# Minibinder variants against 3-hydroxyanthranilate 3,4-dioxygenase

The target is a bacterial 3-hydroxyanthranilate 3,4-dioxygenase.

Target sequence: MAELEPVHLMRWIDENRSLFTPPVANKEVFPESEFICQIVRGPNARNDFHLDPGDEIFFQLQGDITVRCREPDGRMRDVRVREGEAMLVRAGTPHCPIRPPATWGLVIERKRRPDELDALAWFCEGCGATLHEERFACADIERELKVIIERFNASQALRTCKACGTVLPVPAGA

Starting binder sequence: SDDNDDDRIYTVQEAFDWLDKFFAANAGVPGSAELKKKMKKFALKYAAQNGGDLNALQMAFLRSEAEEQVKILERKAREAQ

Predicted starting complex, target first:
Amino acid sequence: MAELEPVHLMRWIDENRSLFTPPVANKEVFPESEFICQIVRGPNARNDFHLDPGDEIFFQLQGDITVRCREPDGRMRDVRVREGEAMLVRAGTPHCPIRPPATWGLVIERKRRPDELDALAWFCEGCGATLHEERFACADIERELKVIIERFNASQALRTCKACGTVLPVPAGA
Amino acid sequence: SDDNDDDRIYTVQEAFDWLDKFFAANAGVPGSAELKKKMKKFALKYAAQNGGDLNALQMAFLRSEAEEQVKILERKAREAQ
Repeated sequence: MAELEPVHLMRWIDENRSLFTPPVANKEVFPESEFICQIVRGPNARNDFHLDPGDEIFFQLQGDITVRCREPDGRMRDVRVREGEAMLVRAGTPHCPIRPPATWGLVIERKRRPDELDALAWFCEGCGATLHEERFACADIERELKVIIERFNASQALRTCKACGTVLPVPAGA
Repeated sequence: SDDNDDDRIYTVQEAFDWLDKFFAANAGVPGSAELKKKMKKFALKYAAQNGGDLNALQMAFLRSEAEEQVKILERKAREAQ
């Protein structure tokens, strides 16, 4: 894109819909910038929580989503982000966006420094205990995320809560 | 509300049946016939990824993409007036 030229994000979505064919659900708008600025399309199915070393901004362009967040005291909070609303997820907050069909969002993240690690975590739906947490370098995040998520989902032992015995289900289409 | 649709597996024929019904109801929208053909190609592509069937997420995507694209075509037809 040319610098200093604005992008109308909904028109950009309409002109680029072919880029969002499953399994591809997200596309960067300004890939040369110091940000990771992504258009993200629902639906999704996930139960992993992401821990970003930087802040993330969620803005809904079309339709409403829910962002599941784990508070510092261990409580889960479901935050509704309605069309036209923005939400700040502070660095280190475990979050899991739940995106219905026909939703379109903008997510802004900071590009990682070489020494920074992201994490994925899973929490028991029965008692809230941490089932598994895995830290990783974000050099090839899509490939690493896929491998990590697939390994977790393939292990009934990891999905079974050691505190209460509840088994976390594998997400649909995972 | 949640029901068995979230875990359901759909055959290609079930996806085609839904698309046929949806596009019959939208036959008056300019460009809808070409869109229907495109959506049937998507259904086949998704089924090939899953060993011949579509999962619930793929089917939800298929329905929502068809619905959104018809709205886009309707808007374009109005703007061409």

All structures and binding outcomes described here come from computation, not measurement.

## Design 1: Y46->L

Y46, in the binder's second helix, rests against target T21 and P22. Replacing it with leucine is expected to enhance affinity, and this design becomes the parent sequence. L46 keeps the P22 contact, while binder F42 now meets T21. A smaller aliphatic side chain probably lets the helix settle more comfortably against this target loop.

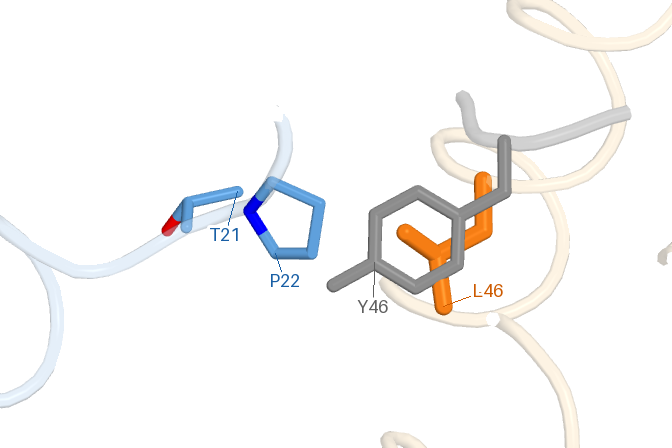
Y46->L beside target T21 and P22, with the old side chain in gray, the new one in orange and target residues in blue. These views use one predicted model apiece and draw its polar contacts as dashes; only those that persist from model to model count as bonds in the text.

## Design 2: E68->K

Lysine reverses the charge of E68 in binder helix 3. This glutamate forms salt bridges with target R17 and R41, hydrogen-bonds to Q62 and W104, and lies against R17 and A102. Predicted affinity falls sharply, so the mutation is dropped. The variant cannot be placed reliably on the target, plausibly because the arginines repel the lysine.

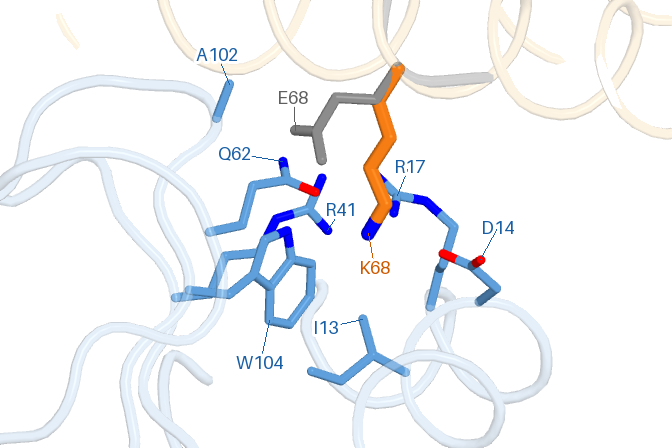
E68->K laid onto the parent's pose, near target R17, R41, Q62, A102 and W104.

## Design 3: E68->L

Leucine puts an uncharged side chain of similar size where binder E68 meets target R17, R41, Q62 and W104. This mutation is expected to reduce affinity greatly, and E68 stays. No dependable binding mode emerges. Avoiding repulsion is apparently not enough, since leucine cannot satisfy any of these polar partners.

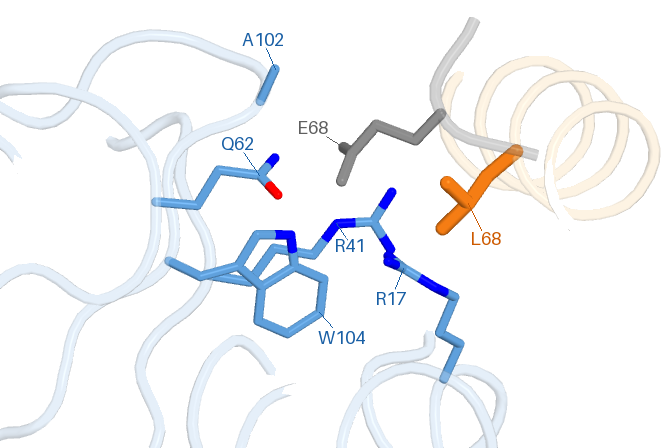
E68->L among target R17, R41, Q62, A102 and W104.

## Design 4: E68->T

Threonine offers a short, neutral, polar side chain in place of the binder glutamate that bridges the target arginines. Again a large loss of affinity is expected, and the parent sequence stands. The modelled complex is too uncertain to interpret, but a hydroxyl presumably cannot stand in for a carboxylate with greater reach.

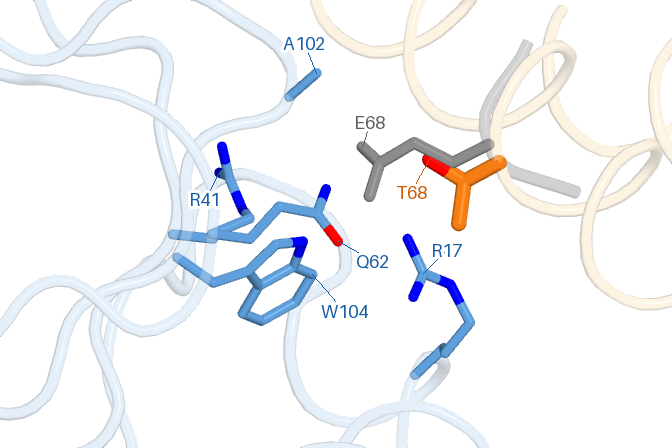
E68->T with target R17, R41, Q62, A102 and W104.

## Design 5: F42->L

Back in binder helix 2, leucine replaces F42, which has leaned on target T21 since the first mutation. Affinity is expected to improve, so L42 joins L46 in the parent sequence. The leucine only grazes T21, and the contacts therefore do not explain the gain. Less bulk beside this loop may help.

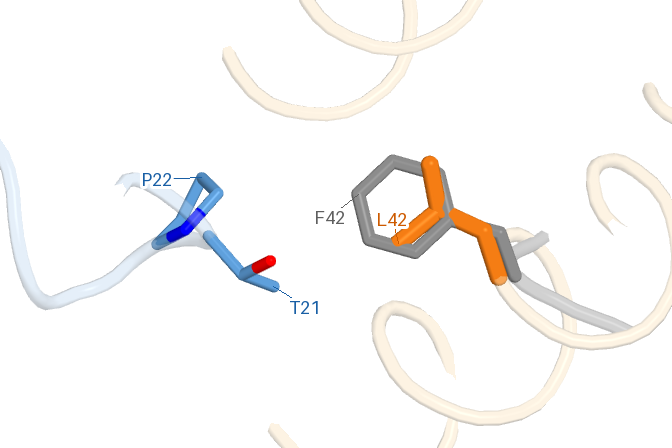
F42->L next to target T21 and P22.

## Design 6: S64->A

S64 in binder helix 3 sits against target P101 and A102, and alanine removes its hydroxyl. Predicted affinity is essentially unchanged, and serine is retained. A64 touches the same residues, suggesting that the hydroxyl adds little to this contact.

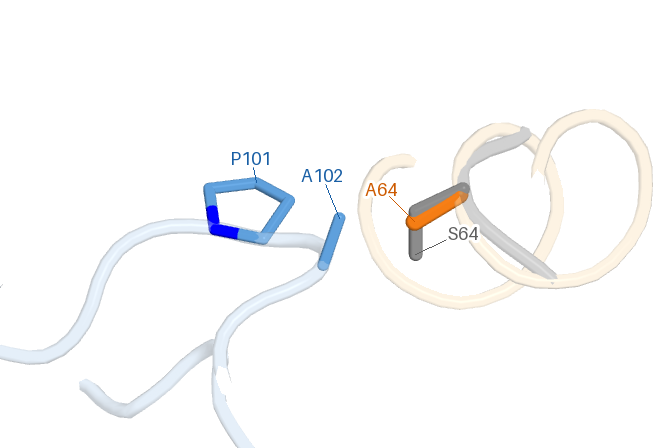
S64->A facing target P101 and A102.

## Design 7: L46->V

Binder L46, which contacts target P22, is shortened to valine. The mutation is expected to leave affinity about where it was, and the parent sequence keeps leucine. V46 makes only glancing contact with target T21 and P22, so shedding the tyrosine may have mattered more than close packing here.

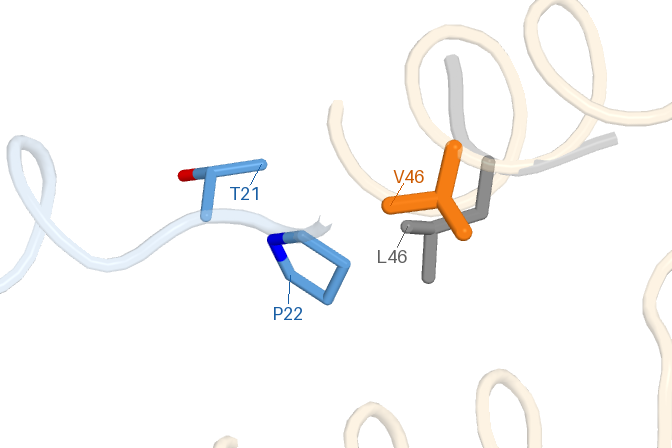
L46->V alongside target T21 and P22.

## Design 8: E65->V

Valine replaces binder E65, which lies a helical turn from E68 and also forms salt bridges with target R17 and R41. A steep reduction in affinity is expected, and the mutation is discarded. The binder finds no convincing placement. The arginines seem to need both glutamates, and valine's poor helix propensity could add to the cost.

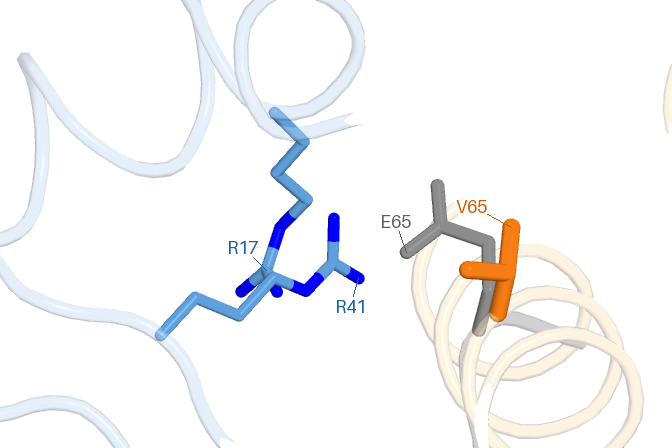
E65->V opposite target R17 and R41.

## Design 9: D7->Y

D7, in a loop near the binder's N-terminus, has no persistent contact with the target. Mutating it to tyrosine is expected to enhance affinity, and Y7 enters the parent sequence. It hydrogen-bonds to the backbone of target V170 and rests on A172. The long aromatic side chain appears to extend the interface to the target's C-terminal tail.

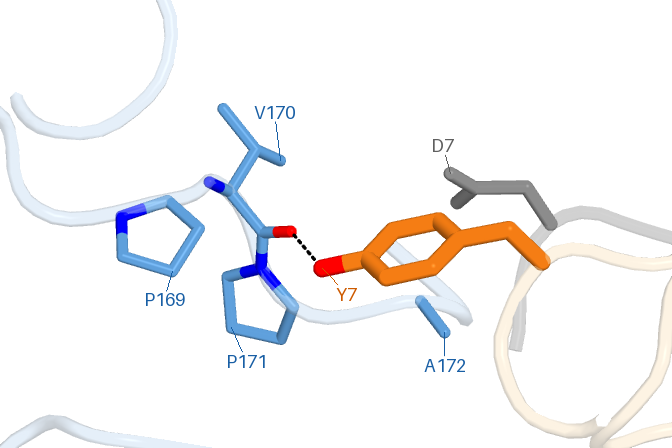
D7->Y near target P169, V170, P171 and A172.

## Design 10: Y7->I

Isoleucine takes the place of binder Y7, which engages target V170 and A172. This is expected to reduce affinity, so tyrosine remains. I7 makes no lasting contact with the target. Hydrophobicity alone seems insufficient without the tyrosine's reach and ability to hydrogen-bond.

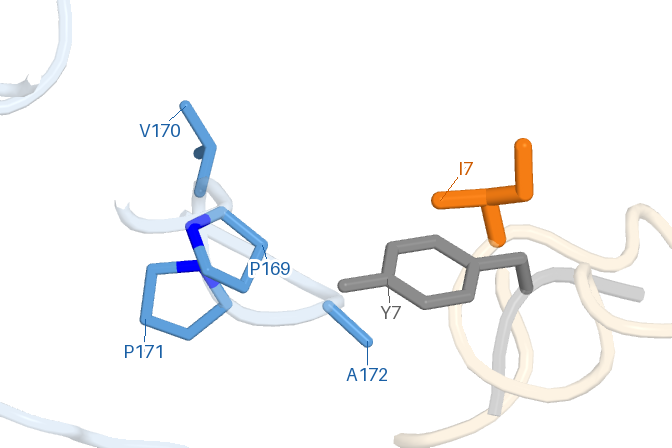
Y7->I beside the target segment from P169 to A172.

## Design 11: F61->Y

Tyrosine adds a hydroxyl to F61 of binder helix 3, whose ring nestles against target P22, R41 and P43. Little change in affinity is expected, and F61 is kept. Y61 preserves that packing and adds a hydrogen bond to R41. The ring probably does most of the work, with the new bond perhaps only repaying the cost of taking the hydroxyl out of water.

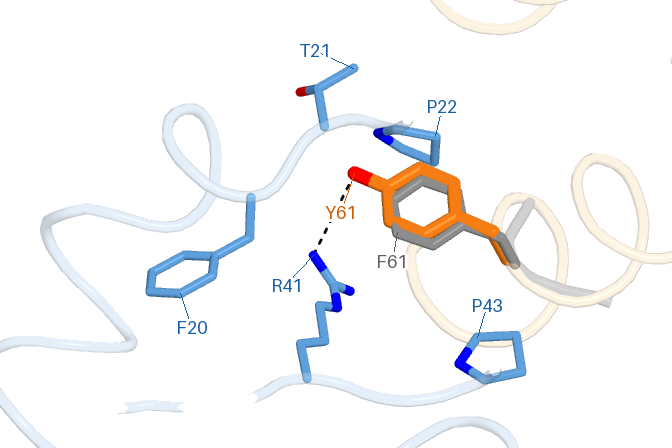
F61->Y with target F20, T21, P22, R41 and P43.

## Design 12: E65->Y

Binder E65, paired with target R17 and R41, now becomes tyrosine, whose ring can in principle stack on an arginine. The mutation is expected to reduce affinity severely and is not adopted. As with valine, no trustworthy bound arrangement results. The two substitutes differ greatly in shape, which points to the missing negative charge as the common cause.

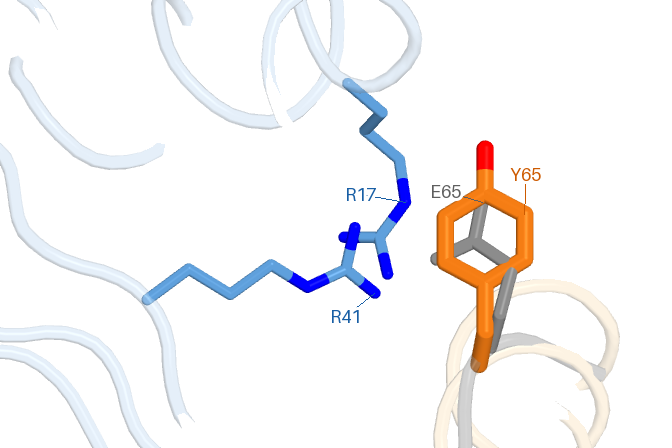
E65->Y laid onto the parent's pose, beside target R17 and R41.

## Design 13: L46->V

Valine again replaces binder L46 at its contact with target P22, this time with Y7 in the parent sequence. Expected affinity holds roughly steady, and L46 stays. V46 just brushes target T21, and binder K45 loses its own contact with that threonine. This part of the interface appears to tolerate looser packing.

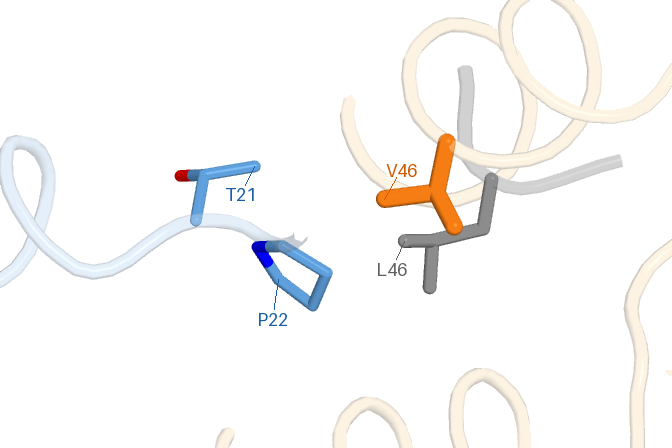
L46->V shown with target T21 and P22.

## Design 14: E68->D

Aspartate keeps the charge of binder E68 but shortens the side chain that reaches target R17, R41, Q62, A102 and W104. Affinity is expected to fall, though less than with the other substitutions here, and glutamate is retained. D68 still lies against R17 and forms a salt bridge with it, but loses the other partners. Charge seems to preserve the binding mode, while the full network needs glutamate's extra methylene.

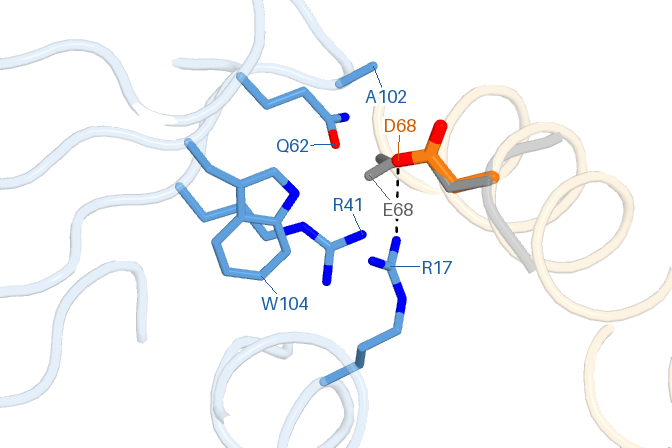
E68->D amid target R17, R41, Q62, A102 and W104.

## Design 15: D53->T

Threonine replaces D53, a binder loop residue with no consistent target partner. No appreciable effect on affinity is expected, and the parent sequence is unchanged. T53 also stays clear of the target, which likely explains the indifference.

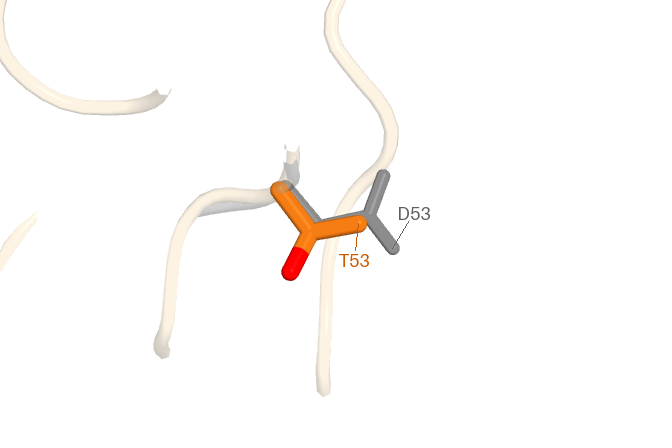
D53->T, with no target residue close enough to draw.

## Design 16: Q69->D

Q69 in binder helix 3 only skims target R17, and aspartate introduces a negative charge there. The mutation is expected to reduce affinity, so Q69 stays. D69 does form a salt bridge with R17, leaving the loss unexplained by the contacts. Aspartate may weaken the helix or crowd negative charge beside binder E65 and E68.

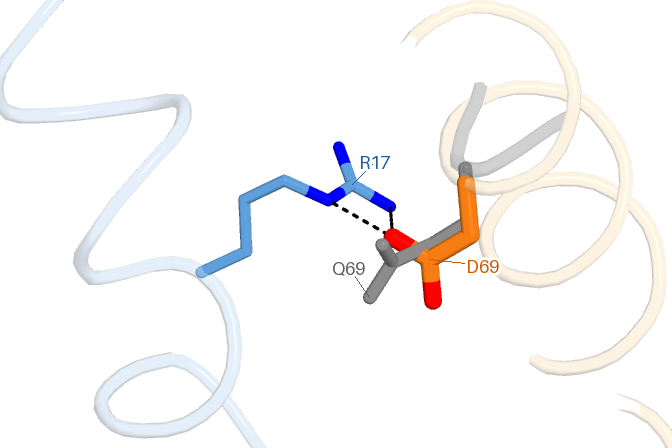
Q69->D next to target R17.

## The final design and what the target wants

The best design carries D7->Y + F42->L + Y46->L, a combination expected to enhance affinity greatly over the starting binder, and its interface is modelled with confidence.

Final binder sequence: SDDNDDYRIYTVQEAFDWLDKFFAANAGVPGSAELKKKMKKLALKLAAQNGGDLNALQMAFLRSEAEEQVKILERKAREAQ

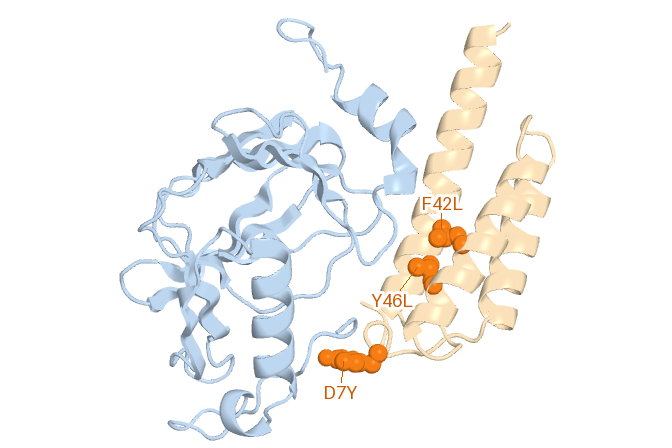
The final complex, with the target in pale blue, the binder in pale orange and side chains that differ from the start as orange spheres.

Above all, the predictions favor glutamates at binder positions 65 and 68, facing target R17 and R41. Position 68 appears to need both charge and length to reach target Q62 and W104 as well. Every neutral or positive replacement tried at these positions brings a large predicted loss, yet an extra aspartate at 69 is also unfavorable.

Around this charged center, the predictions favor tyrosine at binder position 7 to reach the target's tail, and leucine over the original aromatics at 42 and 46, beside target T21 and P22. Valine serves about equally at binder position 46, as do phenylalanine or tyrosine at 61 and serine or alanine at 64.

The remaining modelled contacts involve binder residues that are not mutated here, so their preferences are untested. Binder K45 rests on target T21, and binder Q49 hydrogen-bonds to the backbone of target P22. Binder L57 covers target P43 to A45, binder I72 lies against target D14 and R17, and binder R75 forms a salt bridge with that same D14.